# Fitting a two-helix minibinder to a CinA domain

How does a pair of helices hold on to a protein surface that mixes greasy side chains with polar groups? Covering the greasy parts is favorable, but every polar group that a binder buries must give up water and find a new partner. That is the problem posed by our target, a CinA C-terminal domain-containing protein from Propionibacteriales.

Here is the target: MSEKPLAQIVGETLVTRQLTLSTSESITGGQLGATITSVPGASRYYLGGVVVYDTEQKARIGGVSRSVLKSHGVISEQTAIEMVMGVQELTGSDYALATSGVAGPDPQEGHPPGEVWIAAVGPRVGTHEPSPLALRYEFGGDRLQIRDQTVSAALTMLLSLLDPAEREQNGRVTR

And here is the starting minibinder, 65 residues long: SKKEEKLKELKKEIKAFAEFIDQILENLEYLKGKDKQLEKALIENIVEEIKNFAKYVSKKLKKLE

Predicted complex (target, then binder):
């Protein structure tokens, strides 16, 4: 059994279920969106994203409240949650992902390199607002390795919220 | 009637929510033993989703009184 890239598995699942995706990126700087769009046919499900790298742009574009930025900073659960909810609202996507953290080599807001918050949110059910999932990771390595791990973890988190139909081959249902 | 239509819509939303939760539960089985931190976070997310959906349904029912 060959191992498929995560972005390909995500894309196949989204196409099969006719669902859409958007992204709000800080630490990954556009790399998450680039990885998603590297899959041929991504325009069928990927609506787009924002790179809200600067703190002020998280408020202006990203939908993060200025009070959260002031009280919790950019490296926090609250900021990641508002980033992911913000891009979902902005684009109207079924799913969204957000990444915020410290790639290094210097710490930021007293947080060490490798501290990353990743958030994901699923579709609105009727008019019910979805509850985002947010998780703090501690990645090792240099700047590029931290960003690569962030992309992989974000796609894994998204897959954990998606329909498992494609995963039956990987998880094997035995009789 | 308008009330009957709103109730029918609410029942559809409840069914859609149940299907959504069922999808996440299947993903928990896939993650079993592979990422304990993510598995725990998904369980906590399910609990929060149930709480928020229950509040949503309660509000909709009050508006139908």
């Amino acid at each position: 059994m060959s191992e498929k890239p995560l972005a390909q598995i995500v894309g196949e699942t989204l196409v099969t279920r006719q669902l859409t995706l958007s992204t709000s990126e800080s630490i990954t700087g556009g790399q998450l969106g680039a990885t998603i769009t590297s899959v041929p046919g991504a325009s069928r499900y990927y609506l787009g994203g924002v790179v809200v790298y600067d703190t002020e742009q998280k408020a202006r574009i990203g939908g993060v409240s200025r009070s959260v930025l002031k009280s919790h900073g950019v490296i926090s659960e609250q900021t990641a949650i508002e980033m992911v909810m913000g891009v979902q609202e902005l684009t109207g996507s079924d799913y969204a992902l957000a990444t915020s953290g410290v790639a290094g080599p210097d710490p930021q807001e007293g947080h060490p390199p490798g501290e990353v918050w990743i958030a994901a949110v699923g579709p609105r059910v009727g008019t019910h607002e979805p509850s985002p999932l947010a998780l703090r990771y501690e990645f090792g390595g240099d700047r590029l390795q931290i960003r690569d791990q962030t992309v992989s973890a974000a796609l894994t988190m998204l897959l954990s919220l998606l329909d498992p139909a494609e995963r039956e081959q990987n998880g094997r249902v035995t009789r | 009637s308008k009330k009957e239509e709103k109730l029918k819509e609410l029942k559809k939303e409840i069914k859609a929510f149940a299907e959504f939760i069922d999808q996440i539960l299947e993903n928990l089985e896939y993650l079993k033993g592979k990422d304990k931190q993510l598995e725990k976070a998904l369980i906590e997310n399910i609990v929060e989703e149930i709480k928020n959906f229950a509040k949503y349904v309660s509000k909709k029912l009050k508006k139908l009184e």

The structures you will meet are computed predictions, and so are the outcomes judged from their interfaces; nothing is measured. Each mutant is built on the best design so far, the current lead, and compared with it. Mutations are always in the binder.

## Positions along the two helices

We begin with L38T, in helix 2. The starting design cannot be placed reliably on the target, so we know no partners for this leucine. After L38T, the predicted affinity is lower. The smaller, more polar threonine leaves the placement uncertain, and no contacts explain the drop.

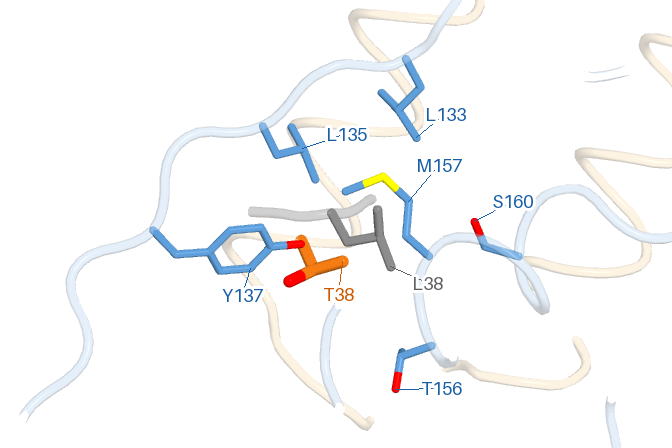
L38T near target L133, L135 and M157, with the old side chain gray, the new one orange and the target's residues blue. Dashes in these pictures mark polar contacts in a single prediction; the text goes by what most predictions agree on, which may be fewer bonds.

Over in helix 1, N27W trades a small amide, also without known partners, for a large aromatic group. Here, predicted binding goes down. Extra hydrophobic surface at this position does not settle the binder.

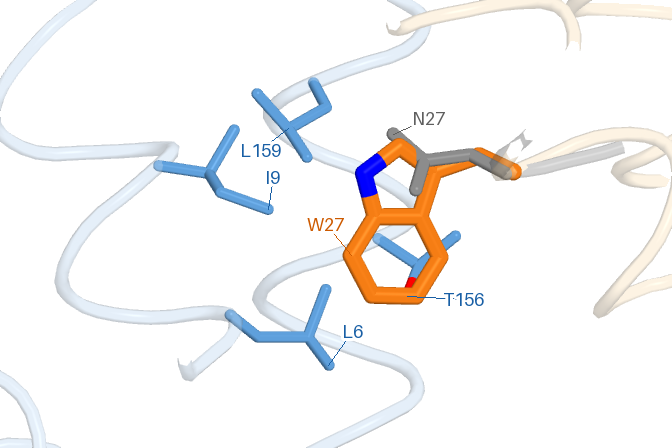
N27W near target L6, I9, T156 and L159, with the old binder laid onto the new pose.

E48K reverses a charge on helix 2. If we make it, binding is predicted to be comparable. The binder's position remains unresolved, and we keep the glutamate.

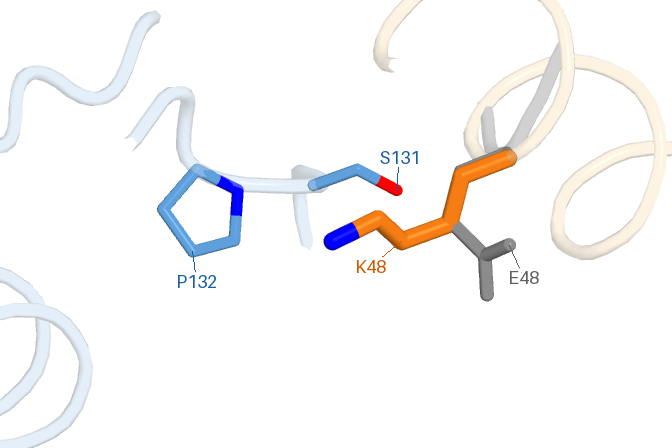
E48K beside target S131 and P132.

Now N27W returns with K60L, which removes a charge late in helix 2. After this pair, the computed affinity is lower. There is still no dependable arrangement, and the leucine does not rescue the tryptophan mutant.

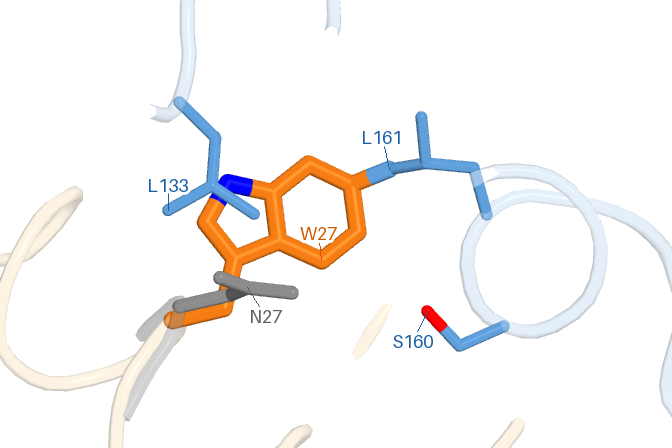
N27W near target L133, S160 and L161, with the old binder superimposed on the new pose.

The next mutant combines E26L, replacing an acid in helix 1, with L38F, putting a ring in helix 2. Modelled binding goes down. With two mutations and no trustworthy contacts, we cannot say which is responsible.

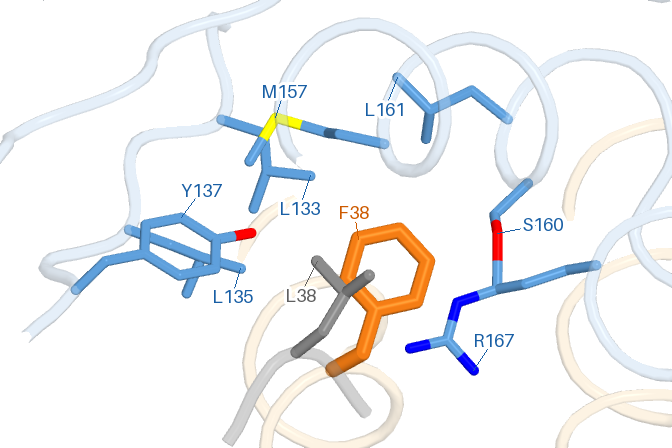
L38F among target L133, L135, Y137 and L161.

N52I exchanges a polar amide in helix 2 for a branched hydrocarbon. If we make this exchange, binding is expected to be poorer. Neither version docks convincingly, so the cause stays hidden.

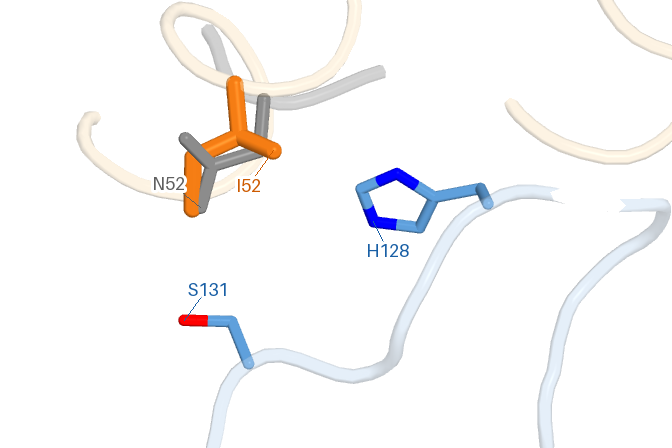
N52I near target H128 and S131.

What about L38V, which keeps the position hydrophobic but shortens it? With valine there, the predicted affinity is lower, and the placement stays doubtful. Threonine, phenylalanine and valine have all fallen short, which may reflect a preference for leucine's shape and its ease in forming a helix, although phenylalanine was not tested alone.

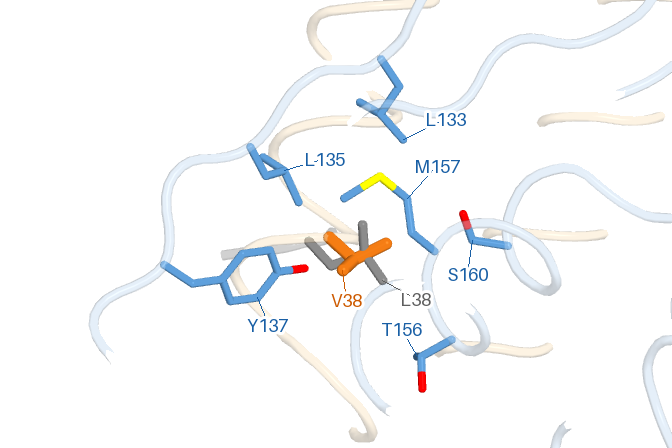
L38V near target L133, L135, T156 and M157.

Back in helix 1, F20Y adds a hydroxyl to a ring whose partners we cannot yet name. Predicted binding goes up sharply. For the first time we have a credible complex, with binder Y20 resting against target Y95, G122 and P123. Tyrosine may suit this spot because it keeps a flat face for packing while offering a polar tip to water or nearby backbone, though no specific hydrogen bond is evident. This mutant becomes the current lead.

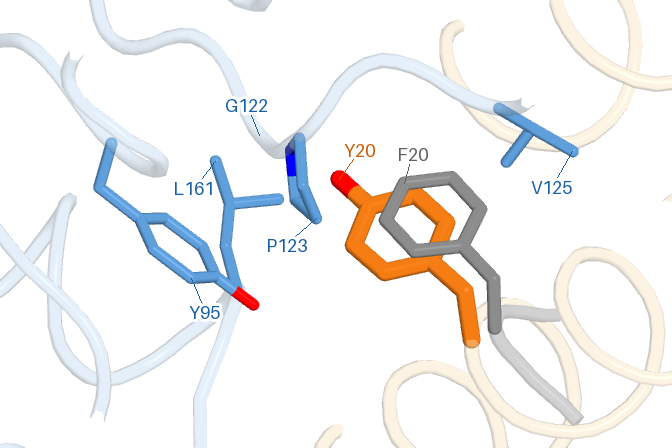
F20Y with target Y95, G122, P123 and V125.

## Around target L161 and the stretch from V125 to L133

With Y20 in place, we try I24M and K60A. Binder I24, in helix 1, sits against target L161, while binder K60 only grazes target T127. If both mutations are made, binding is predicted to be far poorer. The methionine still meets L161, and the alanine has no lasting partner. Elsewhere some packing is exchanged, and binder N27 loses a hydrogen bond to the backbone of target L159. Perhaps flexible methionine positions the helix less firmly than isoleucine, but we cannot separate the two mutations.

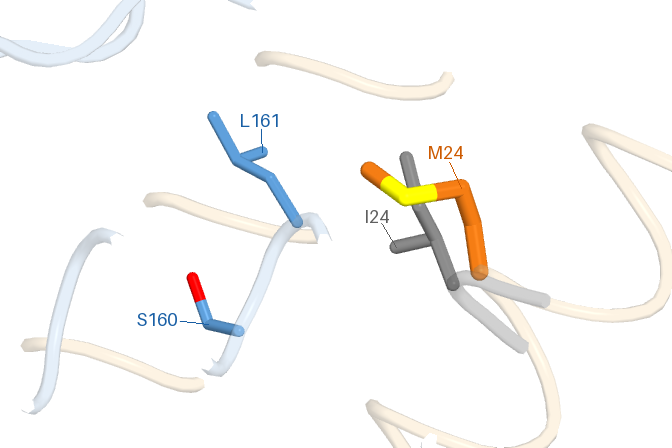
I24M beside target S160 and L161.

N45S shortens a helix 2 residue that hydrogen bonds to the backbone of target S131 and P132 and lies against target L133. After N45S, the computed affinity is much lower, and the binder no longer has a well-defined position. Serine is probably too short either to reach those backbone groups or to fill the space beside them.

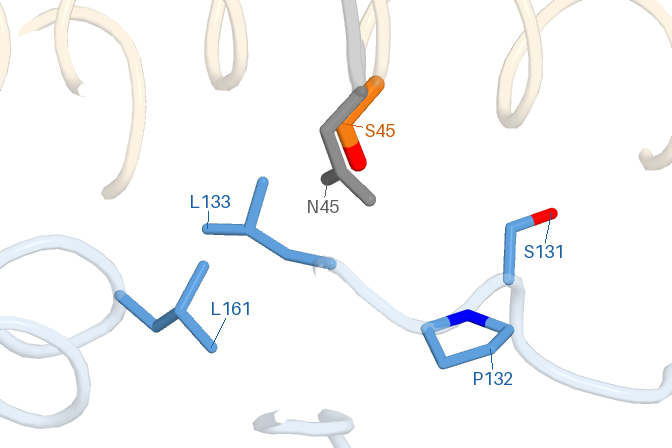
N45S near target S131, P132 and L133.

Next come I24N and E26D, both in helix 1. The isoleucine, remember, contacts target L161; the glutamate forms a salt bridge with target R175 while sitting near the like charge of target D163. Modelled binding goes down steeply. The asparagine only brushes target S160 and L161, the aspartate makes no consistent contact, and binder N27 again loses its bond to target L159. Weaker hydrophobic packing and the missing salt bridge could both contribute.

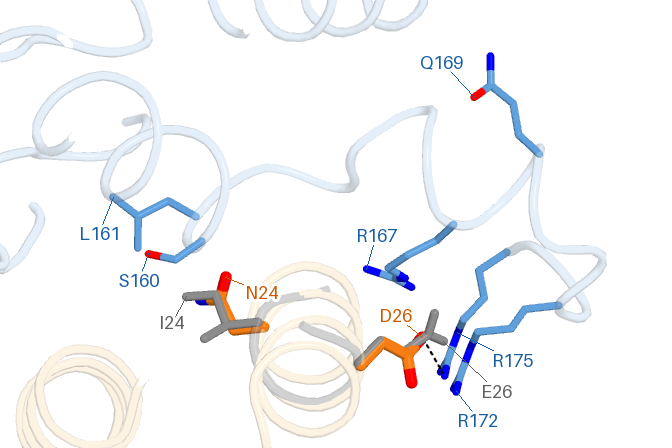
I24N and E26D with target S160, L161, R167 and R175.

Now consider Y56M. This helix 2 tyrosine covers T127 and H128 in a target loop and hydrogen bonds to the backbone of T127. If we substitute methionine, binding is expected to be poorer. The new side chain hardly reaches either residue. Binder E13 picks up a bond to the same backbone, but both it and binder F53 let go of target V125. The loop seems to favor a broad ring and a hydrogen-bonding group together.

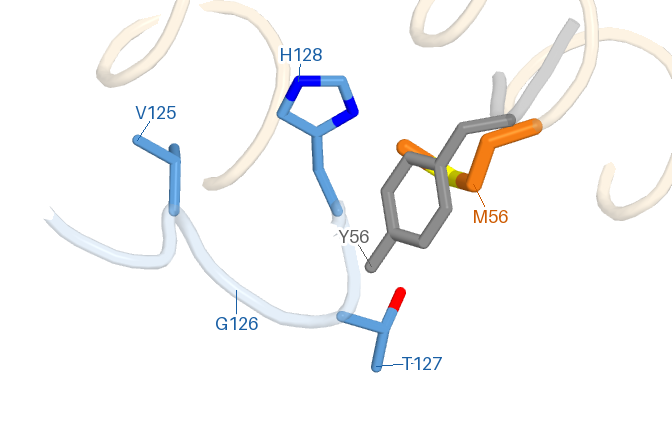
Y56M against the target loop from V125 to H128.

N45L and N52S change two amides on helix 2. Binder N45 has those backbone bonds to target S131 and P132, and binder N52 also bonds to S131. After these mutations, the predicted affinity is higher, and both join the current lead. The leucine lies against target S131, the serine hydrogen bonds to target H128, and binder A16 now meets target V125, although binder Q23 loses a bond to target R17. So the hydrogen bonds at position 45 are dispensable in this pairing. Leucine may fill space that serine left empty there, but the gain could equally come from position 52.

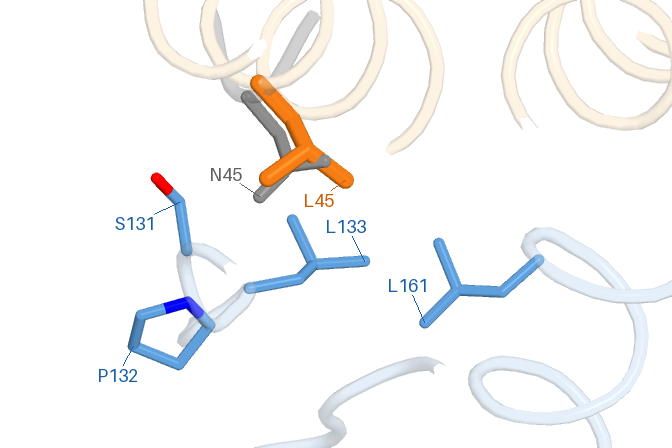
N45L near target S131, P132, L133 and L161.

From here we try L45M with F53Y. The leucine touches target S131, and the phenylalanine, further along helix 2, touches target V125 and H128. Computed binding goes down. Yet the methionine reaches more of the target, adding P132, L133 and L161, and the tyrosine keeps both of the old ring's partners. The cost may lie elsewhere: despite other new contacts, binder Y20 leaves target Y95, binder A16 leaves target V125, and binder S52 loses its bond to target H128. A side chain with more neighbors need not mean a better interface.

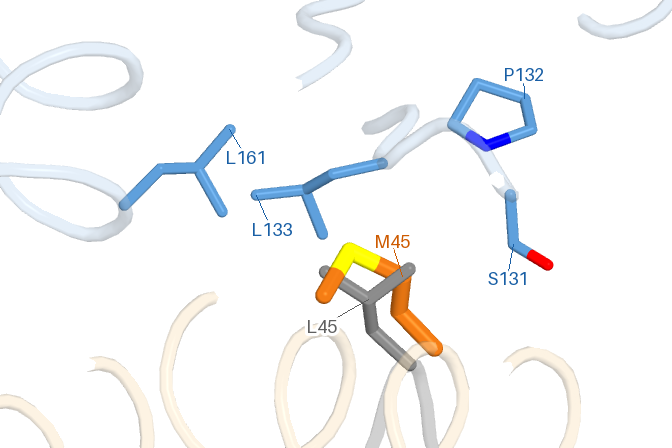
L45M among target S131, P132, L133 and L161.

## The target strand at L135 and the flanking loops

Our next pair is E13Y and Q37P. Binder E13, in helix 1, lies along target V125 and G126, and binder Q37, early in helix 2, leans on target L135. If we make both, binding is predicted to be far poorer. The tyrosine meets target T127 and hydrogen bonds to target H128, and the proline still touches L135. But the whole binder shifts, and its Y20 is drawn away from target Y95, G122 and P123. That displacement plausibly explains the loss, whether the bulky ring or the rigid proline causes it.

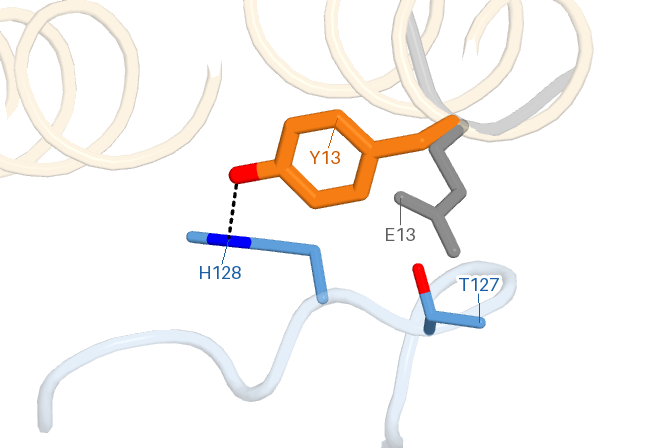
E13Y beside target T127 and H128, with the old binder overlaid on the new pose.

A41E and Y56P both fall in helix 2. The alanine faces target L135, and the tyrosine holds target T127 and H128. After this pair, the modelled affinity is much lower. The glutamate remains against L135, the proline has no stable contact, and binder Y20 parts from target Y95. We have two suspects: a charge pressed against a greasy side chain, and a proline that removes the ring and probably distorts the helix.

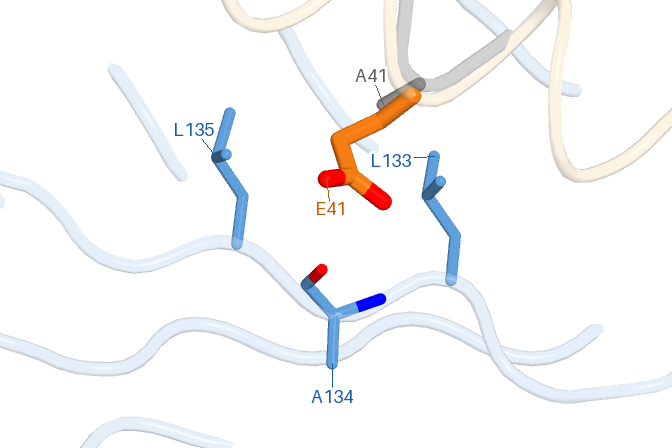
A41E facing target L133, A134 and L135.

A41L changes that same alanine on its own, offering target L135 a larger hydrophobic neighbor. Predicted binding goes down. The leucine contacts both L133 and L135 on the target strand, so its own contacts do not explain the result. The gap may simply suit a small residue. Binder E26 also comes up against target D163, which could add some charge repulsion.

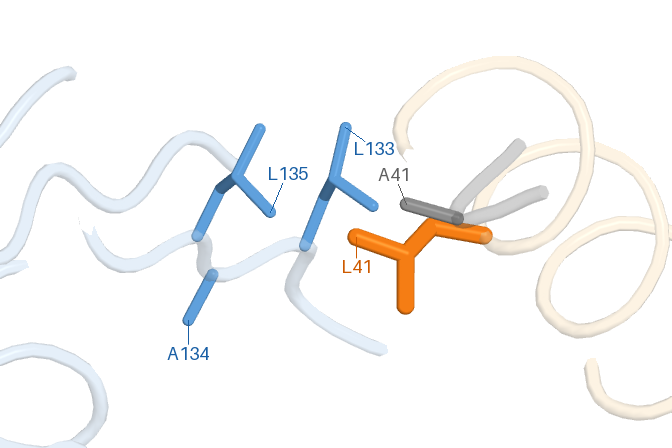
A41L facing target L133, A134 and L135.

Then we have Y30L with Q37K. The tyrosine, in helix 1, rests on target R167, and the glutamine on target L135. If both are replaced, binding is expected to be comparable. The leucine meets target P164 instead, while the lysine keeps L135 and hydrogen bonds to the backbone of target R136. Binder Q23 regains its bond to target R17, and binder N27 loses one to target R167. Gains and losses appear to cancel, and the current lead is unchanged.

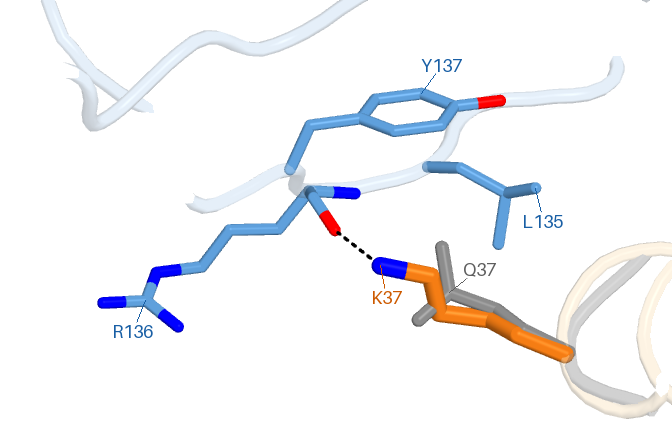
Q37K alongside target L135, R136 and Y137.

Q23N and E48R bring one mutation to each helix. Binder Q23 lies against target D163, and binder E48 makes only glancing contact with target S131. After these mutations, the predicted affinity is higher, and we keep both. The shorter asparagine fits against target L162 as well as D163, and the arginine hydrogen bonds to the backbone of target P132. Binder E26 gains contact with target P164, while binder Y30 leaves target R167. Arginine can donate a hydrogen bond to a backbone carbonyl, as glutamate cannot, which offers one explanation, but neither mutation was tested alone.

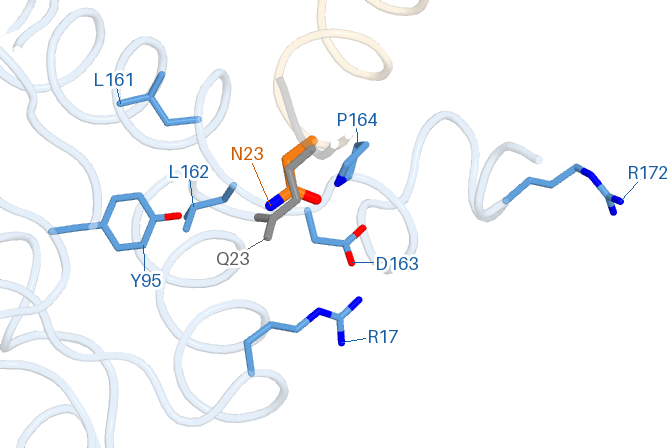
Q23N near target R17, L162, D163 and P164.

## The interface as a whole

The best design overall carries F20Y, Q23N, N45L, E48R and N52S. Its predicted binding is far better than that of the starting design, and its interface is modelled with confidence.

Here is its sequence: SKKEEKLKELKKEIKAFAEYIDNILENLEYLKGKDKQLEKALIELIVREIKSFAKYVSKKLKKLE

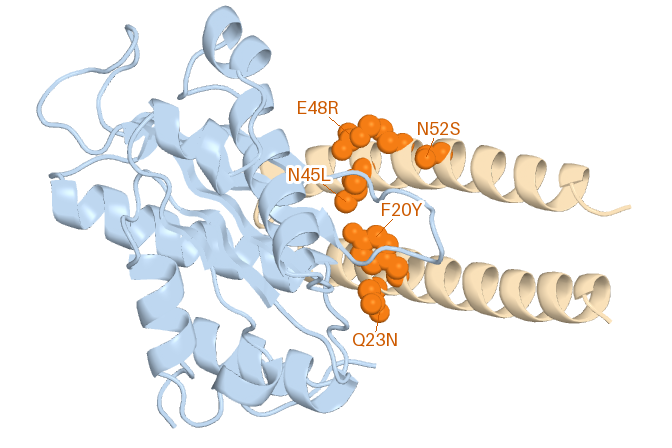
The final complex, with the target pale blue, the binder pale orange and the side chains that differ from the start as orange spheres.

So what does this target want? On binder helix 1, the predictions most clearly favor tyrosine at position 20, against target Y95, G122 and P123. They also favor keeping the hydrophobic isoleucine at 24 on target L161. Small amides serve the adjoining stretch, where binder N23 meets target L162 and D163, and binder N27 bonds to the backbone of target L159, S160 and L162.

On helix 2, the favored design sets aromatic F53 and Y56 against the target loop from V125 to H128. It pairs leucine at 45 with serine at 52, and uses the long polar side chains of R48 and E49 to reach the backbone of target P132 and S131. Binder Q37, L38 and a small A41 cover target L135.

The predictions argue against serine at 45, a larger residue at 41 and removal of the ring at 56. Helical prolines look risky too, although each came with another mutation. Finally, be wary of any new contact that comes at the price of pulling binder Y20 away from target Y95.